User: The target is a bacterial N-acetylmuramoyl-L-alanine amidase: MKVAVIIGHSETSKGARNSSYDVSEFDFNQKLAHDIEHNFWKLNPEDEIIVVYRENGYKNLPQEINELNPDLIVSLHCNAFDTEAFGCEMLYYYKSEKSKEVARLFQNHLVQRLDNRDRGIKSRTVEDRGGYLLRYTKAPCIICEPFFIDNDDDFLRADECFLNGDLTRWFCEAIDLSLKYLKGHRMITINFNVRKENE

The starting minibinder is: MKLSFEELKNFISKNKDKIDEDGKRALVIMARRLRDGDDDDDEDYFWIIVVFKKNEVLKEIWKKLEKLPNTKEEKDAMTEAVKKIVR

Modelled complex:
Amino acid sequence: MKVAVIIGHSETSKGARNSSYDVSEFDFNQKLAHDIEHNFWKLNPEDEIIVVYRENGYKNLPQEINELNPDLIVSLHCNAFDTEAFGCEMLYYYKSEKSKEVARLFQNHLVQRLDNRDRGIKSRTVEDRGGYLLRYTKAPCIICEPFFIDNDDDFLRADECFLNGDLTRWFCEAIDLSLKYLKGHRMITINFNVRKENE
Amino acid sequence: MKLSFEELKNFISKNKDKIDEDGKRALVIMARRLRDGDDDDDEDYFWIIVVFKKNEVLKEIWKKLEKLPNTKEEKDAMTEAVKKIVR
């Protein structure tokens, strides 16, 4: 199976940032995306990660993703608002049951691992923030917002987990769980009990 | 008419009760984008134009922000002021 991991925003439009540590959303997620690509084989050597940049802008991004014919699409973002908001959320297109379940798998896993506030999964229409990408991609697609980059404490917790390799591993685990769901297989992980509890 | 940074801050503060949560987020995003010179072909821009079309107060704030002189120091100060005002 093929997974497109999209780096949110771009080199010329970097999204939100942490002002105290001078880290942009694009720069953080660029590093995270390549680390996911480099490490995913440790969990699943048969499936591949493709890191995706916005070579031809956001308007053209859904078409370019669809031409790759991925089985799963994961868009990496960071949340931001007023420097005080914090927590983890995942976005999905409101009509997609598969994307909703992938969002739930990512949310449950990352909330537990980051020990972050659970803001829930959020359905999006085409007019909502992120909705264009979610609406016009063919494969199951989520937007990940695991923390608020503009909140120093939320950022530092996530950055520490990135620097020690844990955040990368947790994203790889969430991707692998989602691929097993999409293949129709039971999840087989160290969190095997979570899946059995839902049965 | 000439607008000062303080007049714009006062206009936003006076009218913040007419701005819902989506409007507050869109305003923070727009201020950041004007500071940073971000490309309009971005999901944040796609969203804020939808939000701003629905709210005449936000349209007026946008027009005022685009007319201000934009030194780096003024842009940074405006972004931080907007964050505090919308809290």

Reply: All structures and outcomes here are computed rather than measured, so read every effect on binding as a prediction.

User: Would you expect N to M at position 70 to help this binder engage the target?

Reply: Yes, it is predicted to help, and this variant becomes the incumbent. Position 70 lies in a binder loop, where neither asparagine nor methionine keeps in touch with the target, so the contacts do not explain the gain.

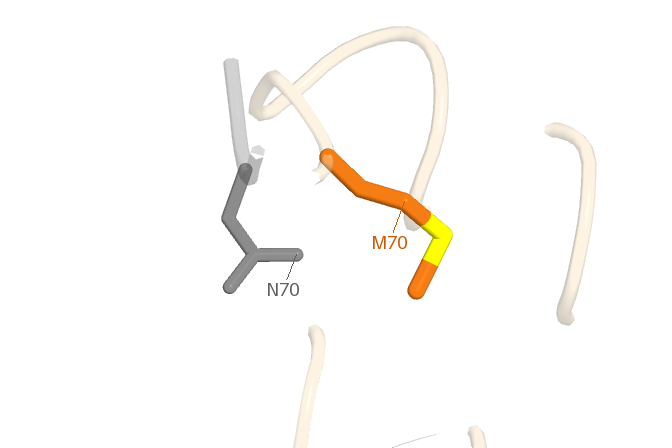
N to M at position 70, with the old side chain gray and the new one orange; target residues, blue in close-ups, are too distant to appear. In every panel, a dashed line is a polar contact in that particular model; the text counts only contacts that most of the models share.

User: Does the variant with E to W at position 43 represent a predicted improvement in binding?

Reply: No, a large predicted regression, so E43 stays. From the binder's third helix, this glutamate rests against target H9, Y58 and H77, hydrogen-bonds to H77 and the H9 backbone, and forms a salt bridge with target R54. The tryptophan variant cannot be placed reliably on the target. Its bulky ring may fit poorly, but that is only an inference.

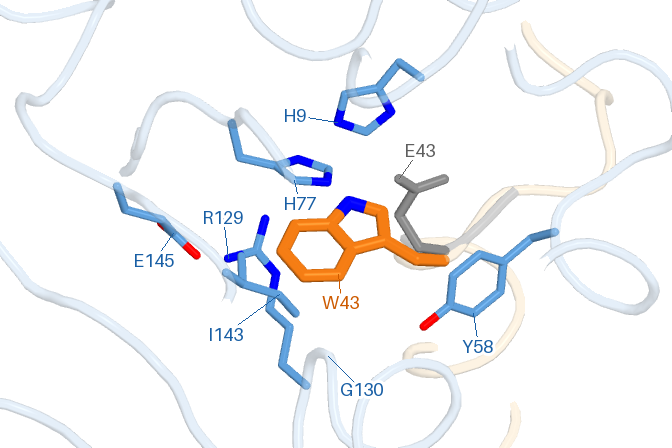
E to W at position 43, with target residues including H9, Y58, H77 and R129.

User: Which direction does predicted binding move with K to I at position 83?

Reply: Upward in the prediction, and I83 joins the incumbent. Both side chains reach from the binder's fifth helix to target D82 and T83. Lysine makes no salt bridge there despite the nearby acid, so a compact hydrophobic side chain may simply sit better against this target loop.

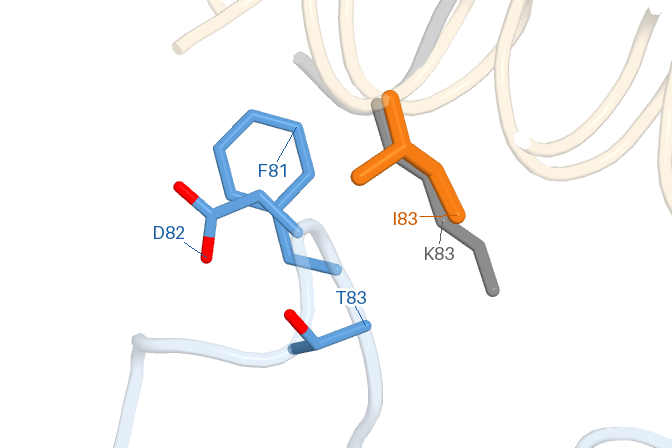
K to I at position 83, beside target F81, D82 and T83.

User: Would R to Q at position 25 be expected to leave the design binding any differently from the incumbent?

Reply: No, predicted binding is essentially the same, and R25 stays. In the binder's second helix, arginine hydrogen-bonds to target N79, leans on F81 and pairs with E145, but also lies near the target's positive R129. Glutamine keeps only the F81 contact. Relief from repulsion may offset the lost polar bonds.

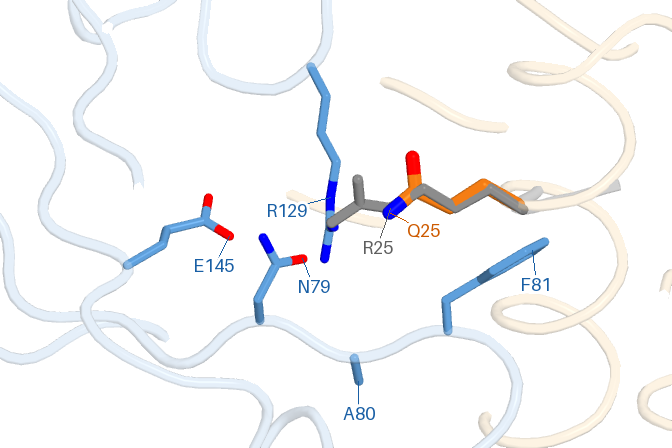
R to Q at position 25, with target N79, A80, F81, R129 and E145.

User: With I83 now in place, would you expect E to W at position 43 to help engagement?

Reply: No, it is predicted to hinder engagement, and E43 remains. Tryptophan hydrogen-bonds to target H9 and touches H9, Y58, H77, R129, G130 and I143, but gives up the R54 salt bridge and the H77 hydrogen bond. The binder's neighboring acidic loop also trades contacts, gaining at target S13 while losing at T12, G57 and the Y58 backbone. Accommodating the ring may disturb its surroundings more than the added surface repays.

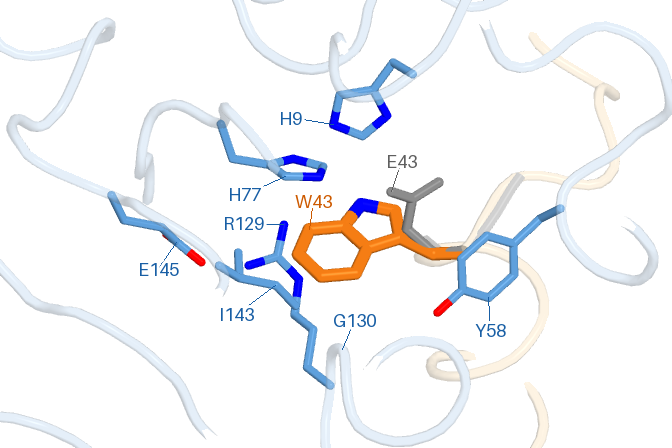
E to W at position 43, among target H9, Y58, H77, R129, G130, I143 and E145.

User: Is the variant with R to N at position 35 a predicted improvement?

Reply: No, modelled binding is neither better nor worse, so the incumbent stands. Binder R35, in the second helix, sits near the similarly positive target R17. Asparagine removes that pairing and makes no lasting contact of its own, while binder I83 loses touch with target T83. The apparent repulsion seems to cost little.

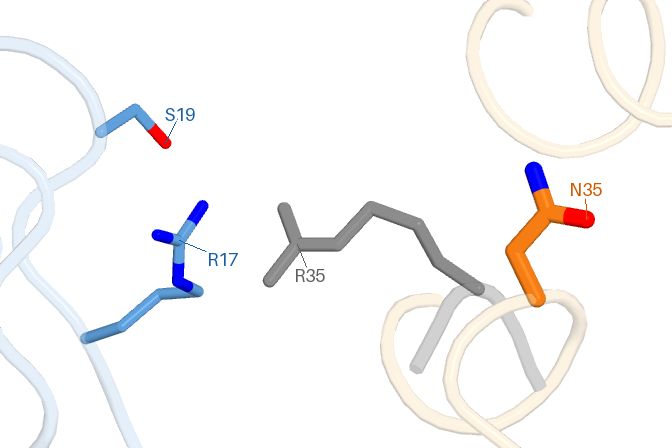
R to N at position 35, near target R17 and S19.

User: Which way does predicted binding move with D to N at position 42?

Reply: Nowhere; it is predicted to stay flat, and D42 is kept. This binder loop residue hydrogen-bonds to target H9, touches S13 and forms a salt bridge with R54. Neutral asparagine only grazes target S13, R54 and Y58. Binder D38 gains a hydrogen bond to target S13, while binder D39 and D44 lose their links to target T12 and R129. The charge at 42 appears dispensable.

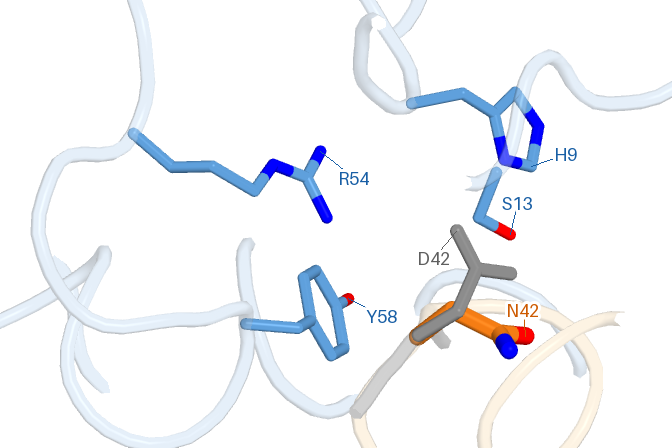
D to N at position 42, with target H9, S13, R54 and Y58.

User: Would L to K at position 3, F to M at position 46 and V to I at position 50 together change predicted binding?

Reply: Yes, this variant is predicted to bind more strongly, and all three edits enter the incumbent. Position 3, in the binder's first helix, has no persistent target partner before or after. In the third helix, F46 lies against target Y58 and K59, whereas flexible M46 lies against target Y58 and Y132. Binder V50 only brushes target E127, and the longer I50 settles against it. Better packing along this helix is plausible, but no edit can be credited individually.

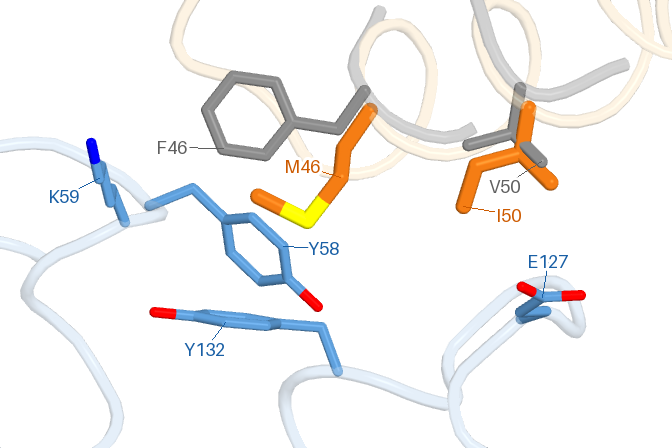
F to M at position 46 and V to I at position 50, with target Y58, K59, E127 and Y132.

User: Would you expect R to Y at position 87 to help the binder engage?

Reply: No, it is predicted to hinder engagement severely, so R87 stays. This last residue of the binder lies along target D82 and E84, hydrogen-bonds to T83 and the D82 backbone, and forms a salt bridge with E84. Tyrosine touches target F81 and D82 but makes none of those bonds. Binder K24 and V28 also lose contact with target F81, suggesting that the ring disrupts the adjacent patch too.

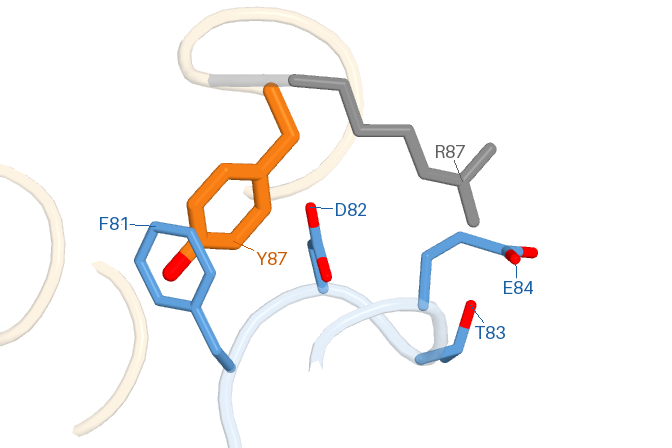
R to Y at position 87, beside target F81, D82, T83 and E84.

User: Does E to R at position 43 represent an improvement in modelled binding?

Reply: No, it is predicted to be neither better nor worse, and the incumbent keeps E43. Arginine loses the salt bridge to target R54 and approaches the positive R129, but still touches target Y58 and H77 and finds a new partner in E145. Meanwhile, binder D39 pairs with target R54. With both charges available, this site seems to accept a flexible side chain of either sign more readily than a rigid tryptophan.

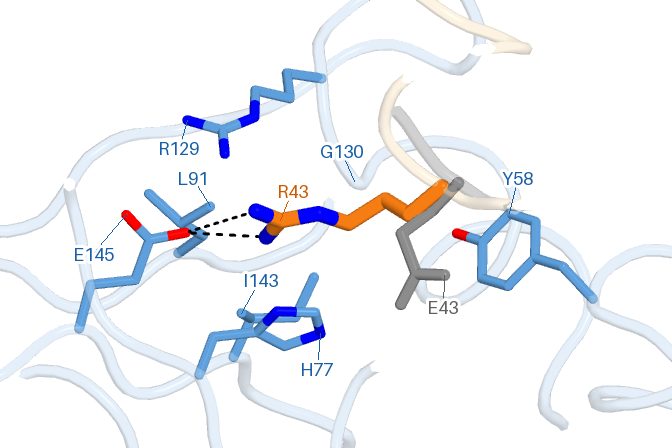
E to R at position 43, with target residues including Y58, H77, R129 and E145.

User: In which direction does I to Y at position 83 move predicted binding?

Reply: Downward in the prediction, so I83 is retained. Tyrosine meets the same target residues, D82 and T83, but contacts shift elsewhere. Binder K24, D41 and I50 lose their links to target F81, K59 and E127 respectively, although binder W47 and R87 gain polar bonds. The larger ring may nudge the binder into a less favorable seat.

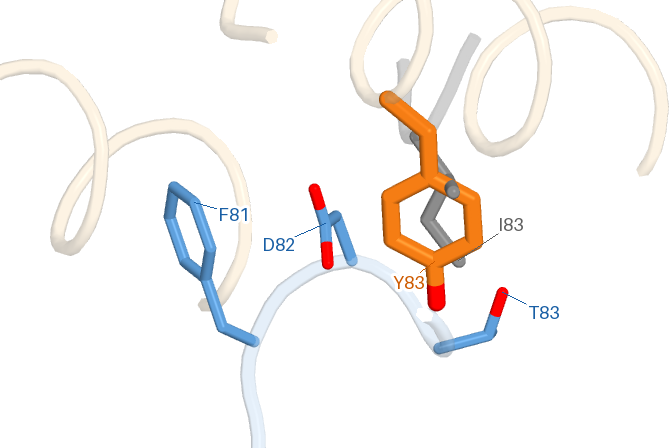
I to Y at position 83, beside target F81, D82 and T83.

User: Would V to E at position 28 leave predicted binding any different from the incumbent's?

Reply: Yes, it is predicted to be far weaker, and V28 stays. From the binder's second helix, valine presses against target F81. Glutamate makes no stable contact, and binder K24 and R32 lose their holds on target F81 as well. A charged group that prefers water is probably a poor partner for this hydrophobic ring.

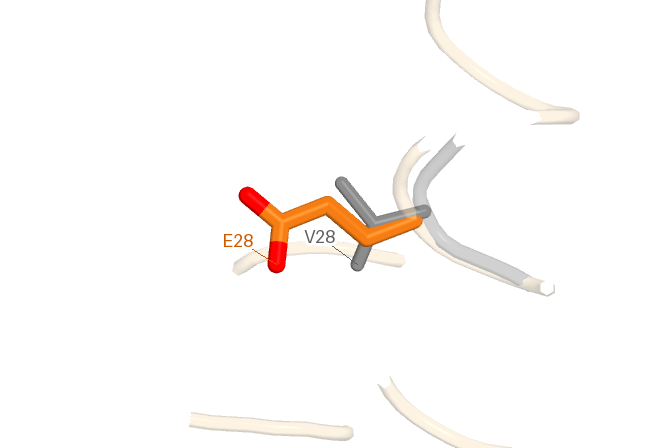
V to E at position 28, with the old binder laid onto the new pose and no target residue near enough to draw.

User: On the current incumbent, would you expect R to Q at position 25 to help?

Reply: No, predicted engagement seems unaffected, so R25 remains. Here arginine hydrogen-bonds to target N79 and touches F81 and R129. Glutamine keeps target F81 and bonds to the A80 backbone instead, while binder I29 picks up contact with target R129. The exchange appears roughly even.

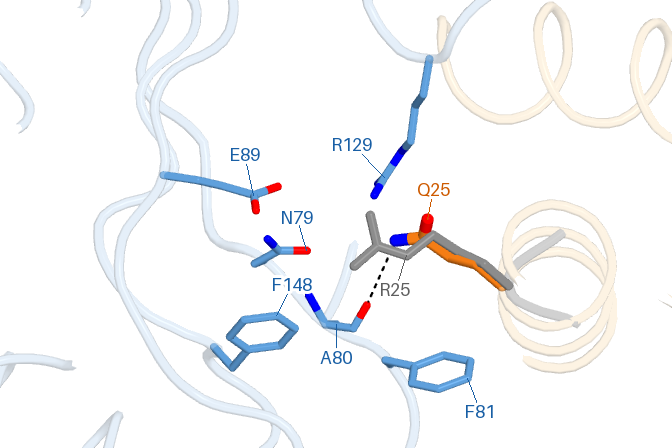
R to Q at position 25, with target residues including N79, A80, F81 and R129.

User: Does the variant with R to A at position 87 improve predicted binding?

Reply: No, it is a predicted regression, and R87 is kept. Alanine just skims target D82 and loses the hydrogen bonds and the salt bridge to E84. Binder R25 and E43 also lose packing against target R129 and H77. Since both a small and an aromatic replacement fare worse, arginine's reach and polar bonding probably matter here.

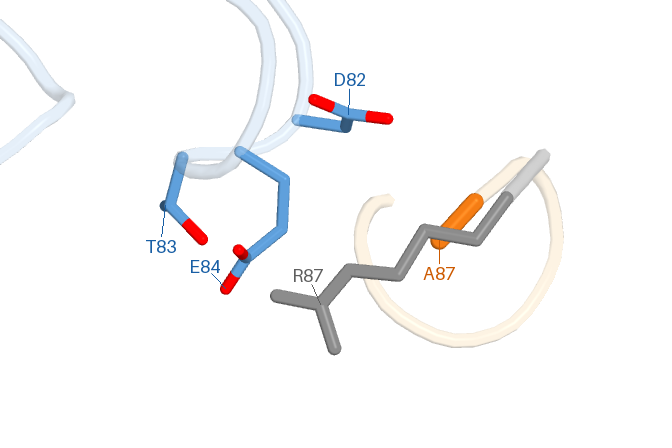
R to A at position 87, beside target D82, T83 and E84.

User: Where does predicted binding go with K to R at position 64?

Reply: It stays flat in the prediction, leaving the incumbent unchanged. This edit in the binder's fourth helix preserves the positive charge, and neither side chain consistently reaches the target. Binder R25 loses its packing against target R129, at no evident cost.

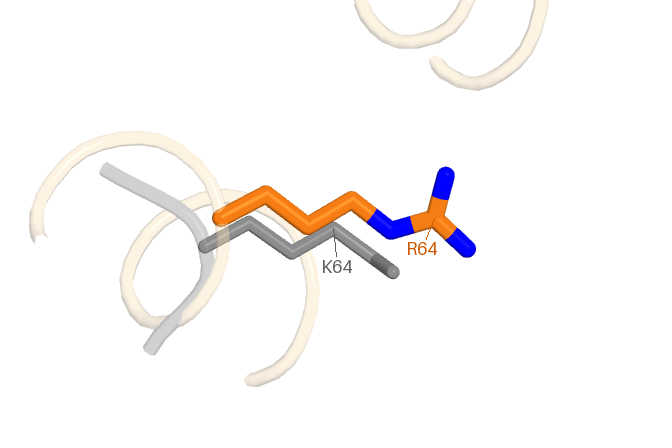
K to R at position 64, with no target residue close enough to show.

User: Would E to K at position 80 make any difference to predicted binding?

Reply: No, essentially none is predicted, and E80 stays. The edit reverses a charge in the binder's fifth helix, but neither residue engages the target, which may be why either sign is tolerated.

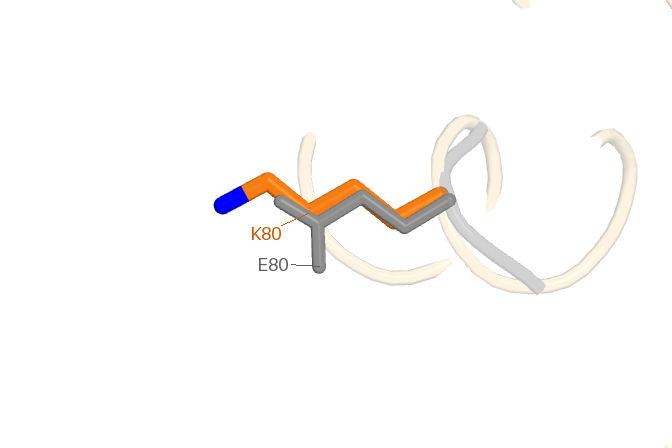
E to K at position 80, with no target residue within drawing range.

User: Would you expect D to E at position 22, R to Q at position 25 and D to E at position 76 to help together?

Reply: No, modelled engagement seems unaffected, and none is carried forward. In the binder's second helix, either acid at 22 sits near the negative target D128. Binder Q25 keeps target N79 and F81, leaves R129 and adds a hydrogen bond to the A80 backbone. Position 76, in the fifth helix, has no regular target partner either way, and binder E43 loses contact with target H9. Lengthening the acids appears to offer nothing new.

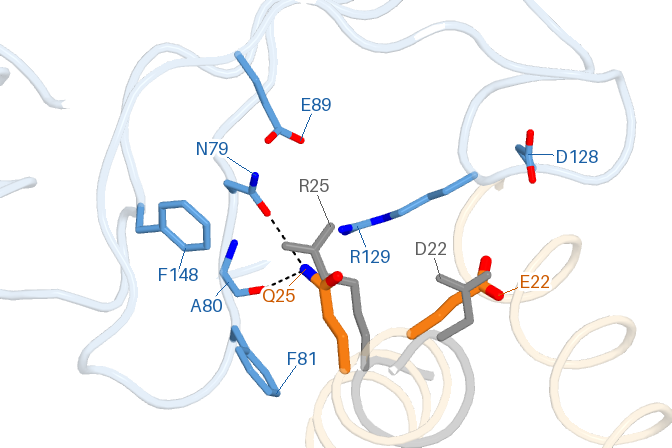
R to Q at position 25 and D to E at position 22, with target residues including N79, A80, F81, D128 and R129.

User: Is the variant with V to Y at position 28 an improvement in predicted binding?

Reply: No, a large predicted regression, so V28 stays. Tyrosine still touches target F81, but binder R32 loses its hydrogen bond to that residue's backbone and its salt bridge with target D150. New contacts elsewhere, with target A80, A16 and S13, apparently do not compensate. Taken with the glutamate variant, this suggests that position 28 needs to be both small and nonpolar.

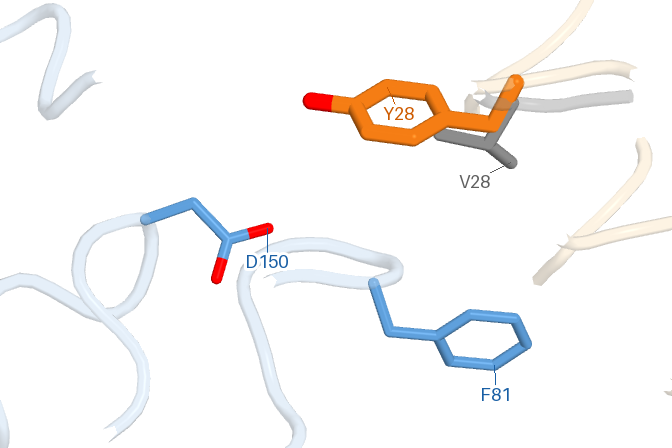
V to Y at position 28, with target F81 and D150.

User: Which design comes out best overall?

Reply: The incumbent, which is predicted to bind far better than the starting design and has a confidently modelled interface. It carries L to K at position 3, F to M at position 46, V to I at position 50, N to M at position 70 and K to I at position 83.

Its sequence is: MKKSFEELKNFISKNKDKIDEDGKRALVIMARRLRDGDDDDDEDYMWIIIVFKKNEVLKEIWKKLEKLPMTKEEKDAMTEAVIKIVR

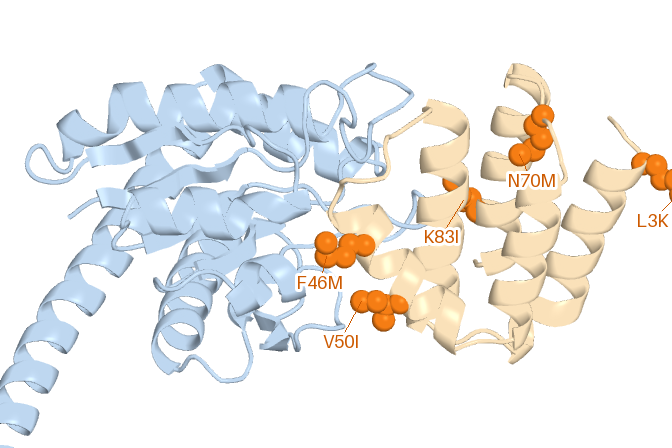
The whole final complex, with the target pale blue, the binder pale orange and the side chains that differ from the start as orange spheres.

User: What does this target want from a binder?

Reply: The predictions favor a close fit around the target loop from F81 to E84. That means a small hydrophobic residue at binder position 28 against target F81, a compact aliphatic one at 83 against target D82 and T83, and arginine at 87 to bond with the loop's backbone and polar side chains. Binder K24, R32 and V86 also meet target F81, though no edit tests them directly.

On the binder's third helix, the predictions favor a flexible, charged residue at 43, either glutamate or arginine, beside target Y58 and H77. Methionine at 46 against the target's tyrosines and isoleucine at 50 against target E127 are supported only as a set with binder K3. Binder M70 is favored for reasons the contacts do not reveal. There is latitude for glutamine at 25, asparagine at 35 or 42, arginine at 64 and lysine at 80.

The predictions argue against large aromatic rings at binder positions 28, 43, 83 and 87, a negative charge at 28, and trimming 87 to alanine. They favor side chains that fit while leaving their neighbors' contacts intact, above all those with target F81.